Minibinder design against a Chloroflexota UspA domain-containing protein

The target was a UspA domain-containing protein from Chloroflexota.

Target sequence: MKRWRGSPVYSNILVPLDVSELAEKALPHAISLAKNESATLHLVHVFTSHPSMMVSTGGLSEDINPAQAADIGRQLEEANIQQAQSYLDRVASRARGDGVKTETALLEGSPHEELAKYAKENGVGAIVICTHGRGGLQRMLIGSVADKLIRSGEVPVMVIPALSYRTEPA

Starting binder sequence: MKDIIPDDNYIIEVEDYEITVEKVEDDDDNEDDDDDLYVLIVRDKKTNEVPYVFFMRKKNAKEHIRRLIKFVENIQ

The two are predicted to dock like this:
């Protein structure tokens, strides 16, 4: 442990979570890394204000005027935020039960920008993510957020392949 | 044959794991060697699964590879 330059390189480990079972596959590995490094685990979800609710209202019912549709959209967004926060709290409780110091954050904006900003502001030394990757690992399916984080090069990115290989498209 | 000799890749053996270090081919033709992106592929030799893949810049790689080796040693 002594004599490493930048001695607290992995003092803070970031796990981006999108409230899905895919992201949850990264957690055991991130917890393991945090325990080995005595690091703080940061569980962060970034939500975007994407106007996809236009389709869900059907855009056609005369029983729902535009003001009612907008109010329904806001209620759905608030429910999604509440659900995301509850998820973060549940995961954080599990990590803390394993003896890992854990912080949570719910951010709004562009995922890669907010995650990169968070990582810089909190001294994050590694990011742990799960991908949709399948098959050959030289060509894993790296999502756009992960790709941008990897390309920024500010911190190492540990990628957990979601399905280790059922390898080939048959 | 620990050090890479004109080959693009090299391998680090850590107990039951094999860490392959490869340079990521870049669409942007950056001429700065410090910007080279590397991928480290950790393969479990017993199961042939790949539990971990790391991406890092060349200038950070030496320190992070050392910590990765240490991490891999501890997951056994």

All structures and changes in binding described here were computed, and none was measured.

The first trial, M56D, was expected to reduce affinity sharply relative to the starting design, the initial reference. M56, on the binder's fourth strand, had rested against target P156, and with aspartate there the complex could not be modelled reliably. A short, charged side chain was probably a poor partner for the nonpolar proline ring. M56 was kept.

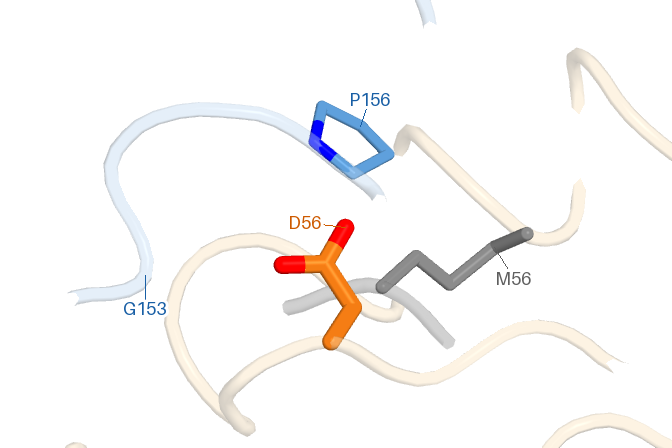
M56D near target G153 and P156, with the old side chain in gray, the new one in orange and target residues in blue. Each close-up shows one of several predicted models, with close polar atoms joined by dashes; some don't hold up in repeat predictions, and the text doesn't count them.

F54Y, on the same strand, left predicted affinity about where it was. F54 had packed against target M158. Tyrosine kept that contact, reached target P156 and V157, and made a hydrogen bond to target Y10. The extra contacts brought no clear benefit, perhaps because the bond only repaid the cost of taking a hydroxyl out of water. The reference was unchanged.

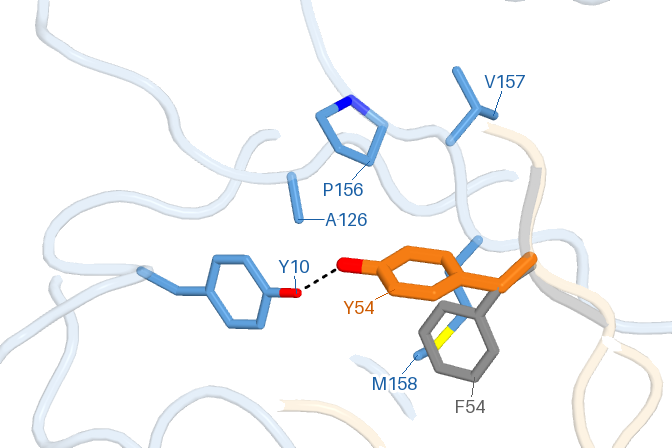
F54Y with target Y10, A126, P156, V157 and M158.

With F54I, predicted affinity increased, and the mutant became the reference. Isoleucine lay against target M158 just as phenylalanine had. Elsewhere, binder N48 gained a hydrogen bond to target T167, while binder F71 lost touch with M158. The local contacts did not explain the gain, though a beta-branched side chain may have helped hold the strand in its extended shape.

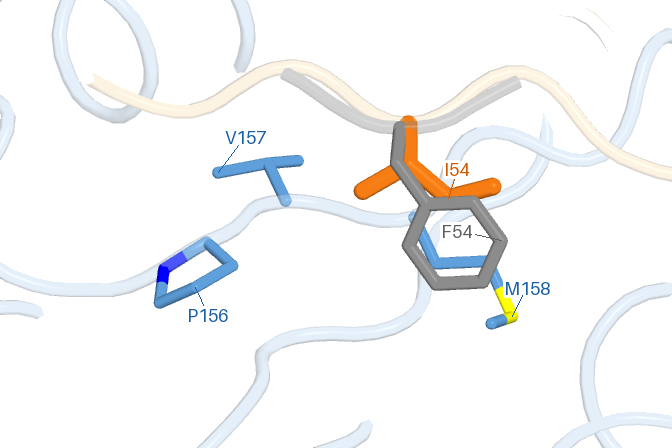
F54I with target P156, V157 and M158.

The next trial, N48G/V53E/H64F, was predicted to bind better than the reference, and all three mutations were carried forward. In a binder loop, G48 replaced the asparagine's hydrogen bond to target T167 with one between the two backbones. On the fourth strand, E53 gave up valine's packing on target M140 but kept the backbone pairing with V159. It also lay against target G135 and formed hydrogen bonds to Y165 and the G136 backbone, a polar setting that plausibly suited a carboxylate.

On the binder's helix, F64 stayed against target Y10 and P156, both reasonable partners for a nonpolar ring, while losing histidine's hydrogen bond to Y10 and its contact with V9. Binder I11 also picked up target A170, and binder R43 engaged T167. No single mutation could be given the credit.

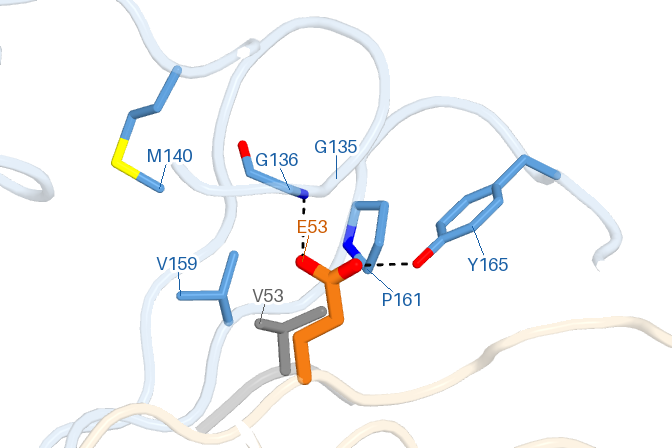
V53E with target G135, G136, M140, V159, P161 and Y165.

P51L was expected to enhance affinity and was added to the reference. Both residues, near the start of the fourth strand, only grazed target V159, I160 and P161, and binder E49 lost its packing and salt bridge with target R166. The contacts therefore offered no explanation. Proline restricts the backbone and lacks an amide hydrogen, so removing it may have let the strand settle more easily.

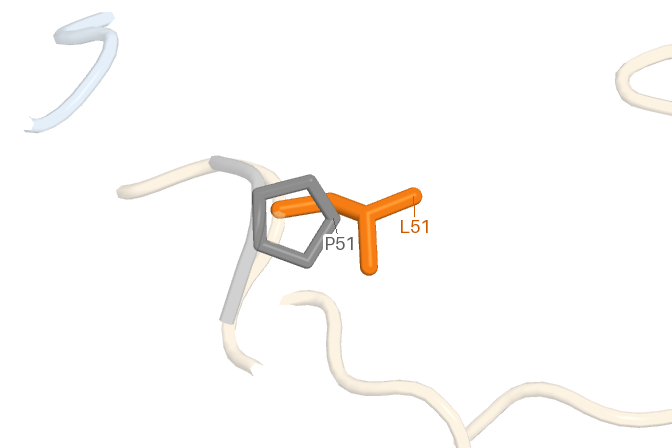
P51L, with no target residue close enough to be drawn.

On the helix, E63Q made no appreciable difference to predicted binding. Glutamate had touched target Y10, whereas glutamine touched the neighboring V9. Neither formed a hydrogen bond or salt bridge with the target, which suggested that the charge mattered little here. E63 stayed.

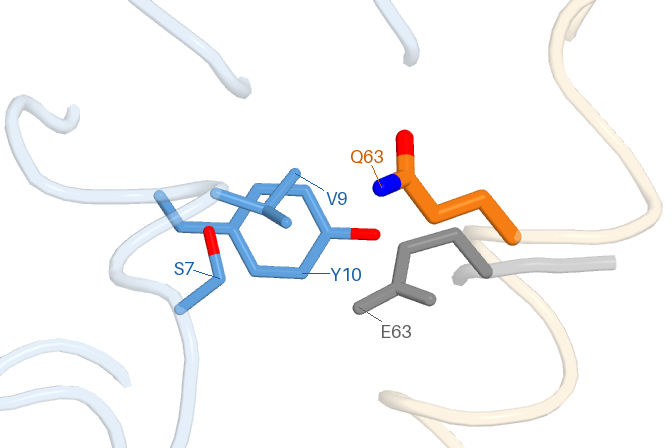
E63Q with target S7, V9 and Y10.

D8F/R43W/V50E scored below the reference and was dropped. Binder position 8, in a loop, had no lasting contact with the target before or after. R43, on the third strand, had made a hydrogen bond to target T167 and packed on P169, and tryptophan did neither. In the loop before the fourth strand, V50 had packed on target Y165 and paired with its backbone, whereas E50 had only a backbone hydrogen bond to S164.

Hydrogen bonds from binder T47, G48 and E53 to target R166, T167 and Y165, respectively, also disappeared. A looser hold on the target's C-terminal tail was the likely cause, though the mutations were not tested separately.

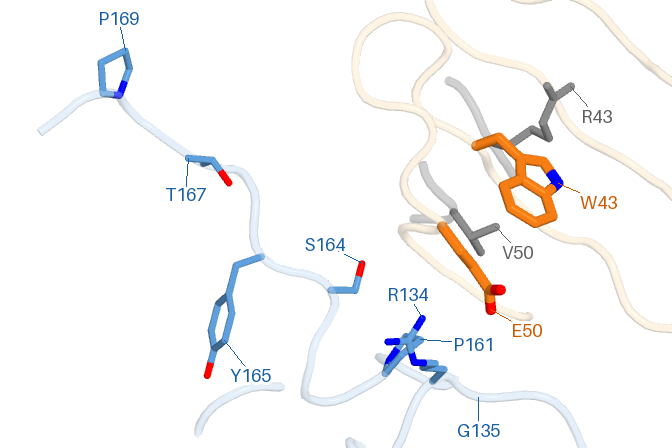
V50E and R43W with target R134, G135, P161, S164, Y165, T167 and P169.

For I5L/T47N/F71T, predicted affinity decreased steeply, and none of the three was kept. Binder loop position 5 made no steady target contact with either side chain. T47 had a backbone hydrogen bond to target R166, a residue that N47 hardly reached. On the binder's helix, F71 had covered target S32, L33 and N36; threonine still touched the first two and made a hydrogen bond to N36. Losing a broad aromatic surface against this target helix may have been costly, but the change at position 47 could also have contributed.

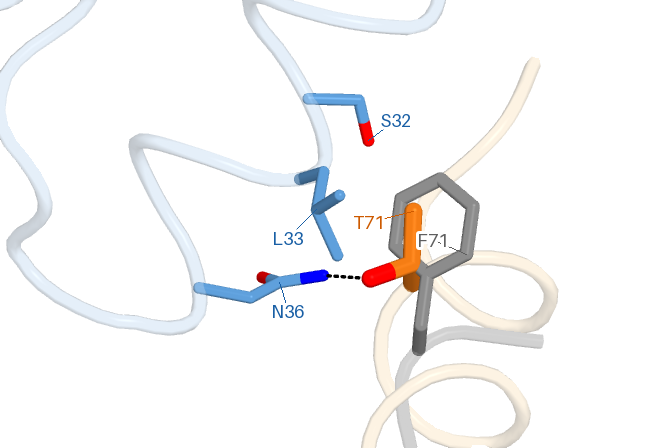
F71T with target S32, L33 and N36.

F55V was predicted to bind worse, so phenylalanine remained. From the fourth strand, F55 had reached a hydrophobic patch made of target L137, I150 and V159. Valine preserved the backbone bond to target V157 and the packing on L137 and I150, but fell short of V159. Binder E53 gained a contact with L137, evidently too little to compensate. The patch seemed to need a larger side chain than valine.

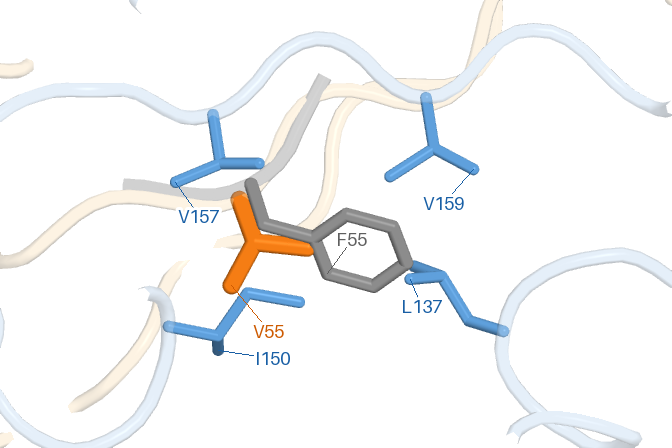
F55V with target L137, I150, V157 and V159.

R67I, on the helix, was expected to help and joined the reference. Arginine had packed on target Y10 and formed a salt bridge with E37, while isoleucine packed on both. Binder K70, about a turn along the helix, took over the salt bridge, and also lay against target N36 and bonded to its backbone; binder F71 lost its own contact with N36. The gain may have come from placing a compact hydrophobic group beside Y10 while a neighbor satisfied the charge on E37.

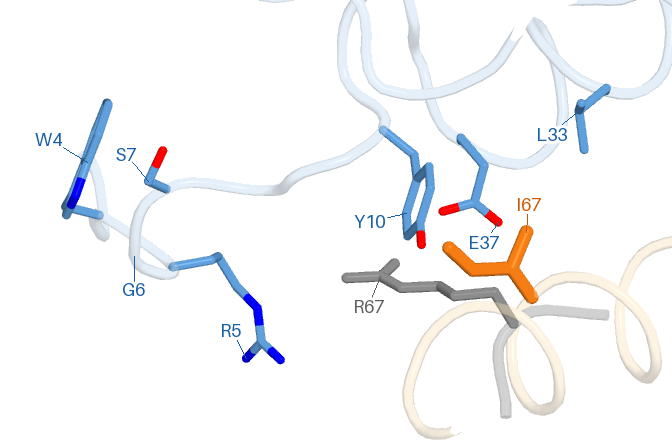
R67I with target W4, R5, G6, S7, Y10, L33 and E37.

The combination F55V/M56D/L68I scored far below the reference and was discarded. V55 again failed to reach target V159. D56 was modelled against target P156 this time, but put a charge where methionine had offered a nonpolar surface. Helix position 68 only brushed target M158 as either leucine or isoleucine. Binder L37, N60 and E63 also lost their packing on target I150, P156 and Y10, respectively. F55V and M56D had each been unfavorable alone, so the result said little about L68I.

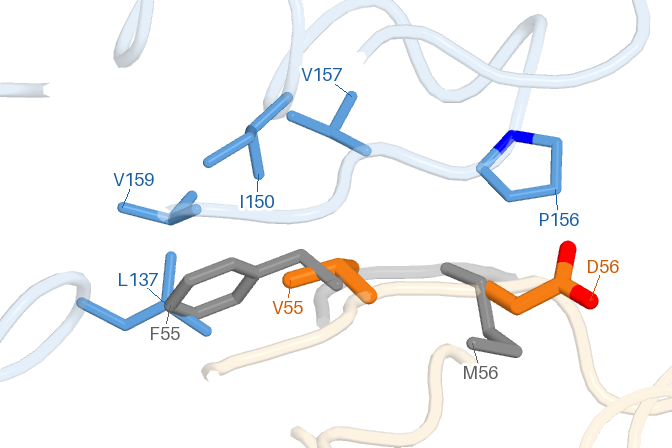
F55V and M56D with target L137, I150, P156, V157 and V159.

E63Q was tried again on the updated reference, and predicted affinity was essentially unchanged. This time glutamine lay against target Y10, as glutamate did. The repeat supported the view that this contact did not depend on charge, and the mutation was not adopted.

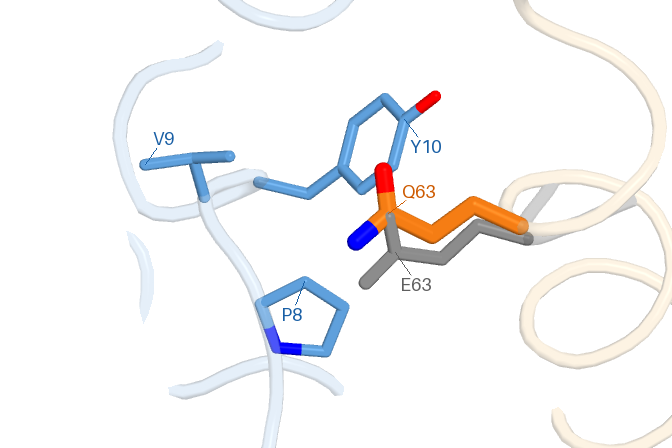
E63Q with target P8, V9 and Y10.

Y52L was expected to hurt badly and was not retained. Y52, on the fourth strand, had packed on target H29, M158 and I160 and made a hydrogen bond to H29. Leucine kept the two hydrophobic partners but lost H29 entirely. On the binder's helix, E63 came away from target Y10 and K70 from N36. Tyrosine's reach to the histidine appeared important, although this trial could not separate the roles of its ring and hydroxyl.

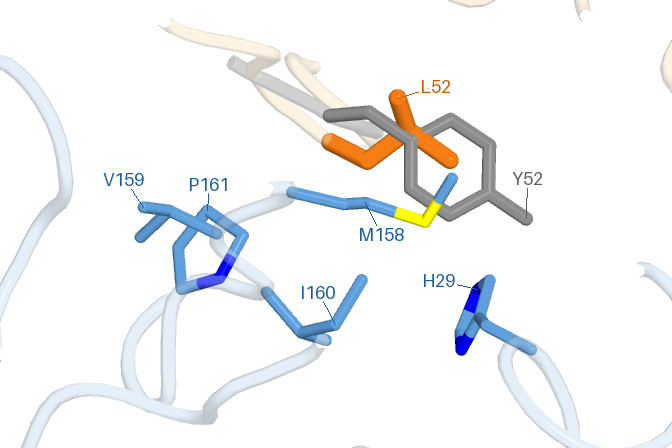
Y52L with target H29, M158, V159, I160 and P161.

I54L produced a large decrease in predicted affinity, and I54 stayed in the reference. Leucine kept the packing on target M158 and added V157, while binder E49, E53 and F64 gained contacts with target S164, G136 and A126, respectively. Nothing in these contacts accounted for the drop. Losing the beta branch may have played a part, but phenylalanine and tyrosine also lack it and had been workable in the starting design, so exact side-chain shape probably mattered too.

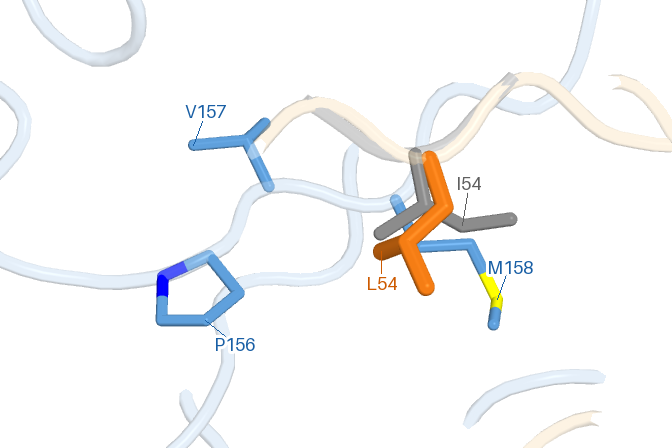
I54L with target P156, V157 and M158.

M1D scored level with the reference and was not carried forward. Neither residue at the binder's N-terminus held a steady contact with the target, consistent with a position outside the interface. A new contact between binder K70 and target W4 brought no evident benefit.

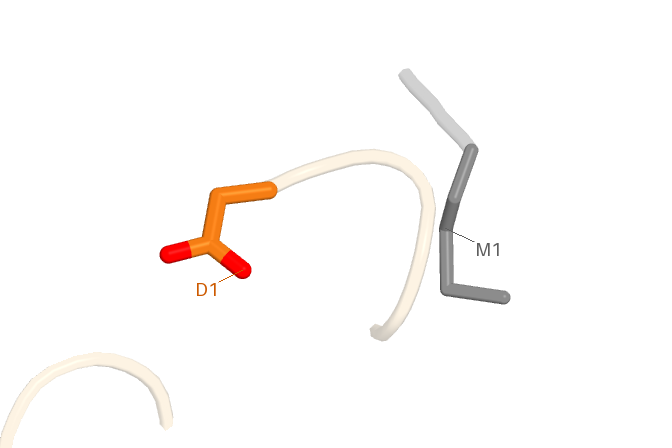
M1D, with the old binder laid onto the new pose and no target residue close enough to be drawn.

F64A/K70R/F71H, all on the helix, was predicted to bind much worse and was set aside. A64 still touched target P156 but no longer reached Y10. R70 preserved the salt bridge with target E37 but lost lysine's packing and hydrogen bond at N36. H71 exchanged phenylalanine's packing on target S32, L33 and M158 for hydrogen bonds to H29 and S32 and packing on H29. Binder Y52 lost its own hydrogen bond to H29, possibly through competition with H71. The new polar contacts apparently could not replace the lost packing, though each mutation's share remained unknown.

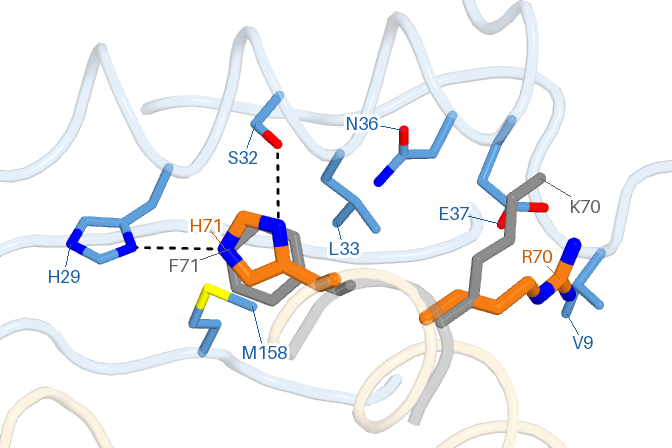
F71H and K70R with target V9, H29, S32, L33, N36, E37 and M158.

The best design overall carried N48G/P51L/V53E/F54I/H64F/R67I. It was predicted to bind far better than the starting design, and its interface was modelled with confidence.

Final binder sequence: MKDIIPDDNYIIEVEDYEITVEKVEDDDDNEDDDDDLYVLIVRDKKTGEVLYEIFMRKKNAKEFIRILIKFVENIQ

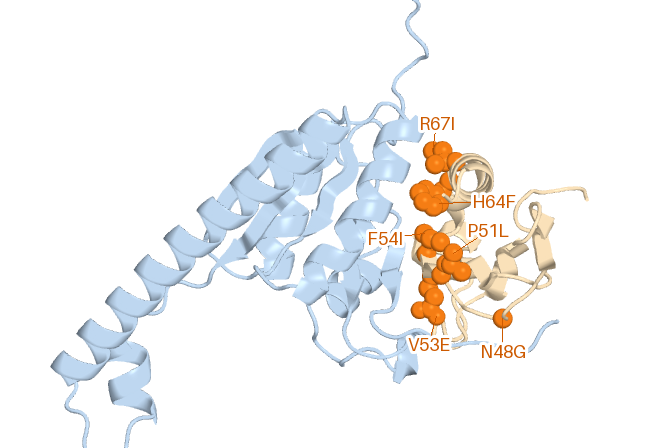
The whole final complex, with the target in pale blue, the binder in pale orange and side chains that differ from the start as orange spheres.

Overall, the predictions favored a binder strand paired with the target backbone at V157 and V159. Single mutations gave the clearest guidance on its side chains: tyrosine at binder position 52 to reach target H29, isoleucine at 54 against M158, a large hydrophobe at 55 for L137, I150 and V159, and methionine rather than aspartate at 56 against P156. Leucine was preferred to proline at 51. On the helix, the models favored I67 against target Y10, with K70 supplying the salt bridge to E37.

Support for binder F64 and F71 as aromatic packing residues, E53 as a hydrogen-bond partner, and G48 and V50 pairing with the target's tail came only from combined mutations and was less certain. Binder positions 1 and 63 tolerated the changes tried. The predictions argued against leucine at 52 or 54, a small side chain at 55 and a negative charge at 56, and more tentatively against shrinking the helix's aromatic residues or loosening the hold on target Y165 to T167.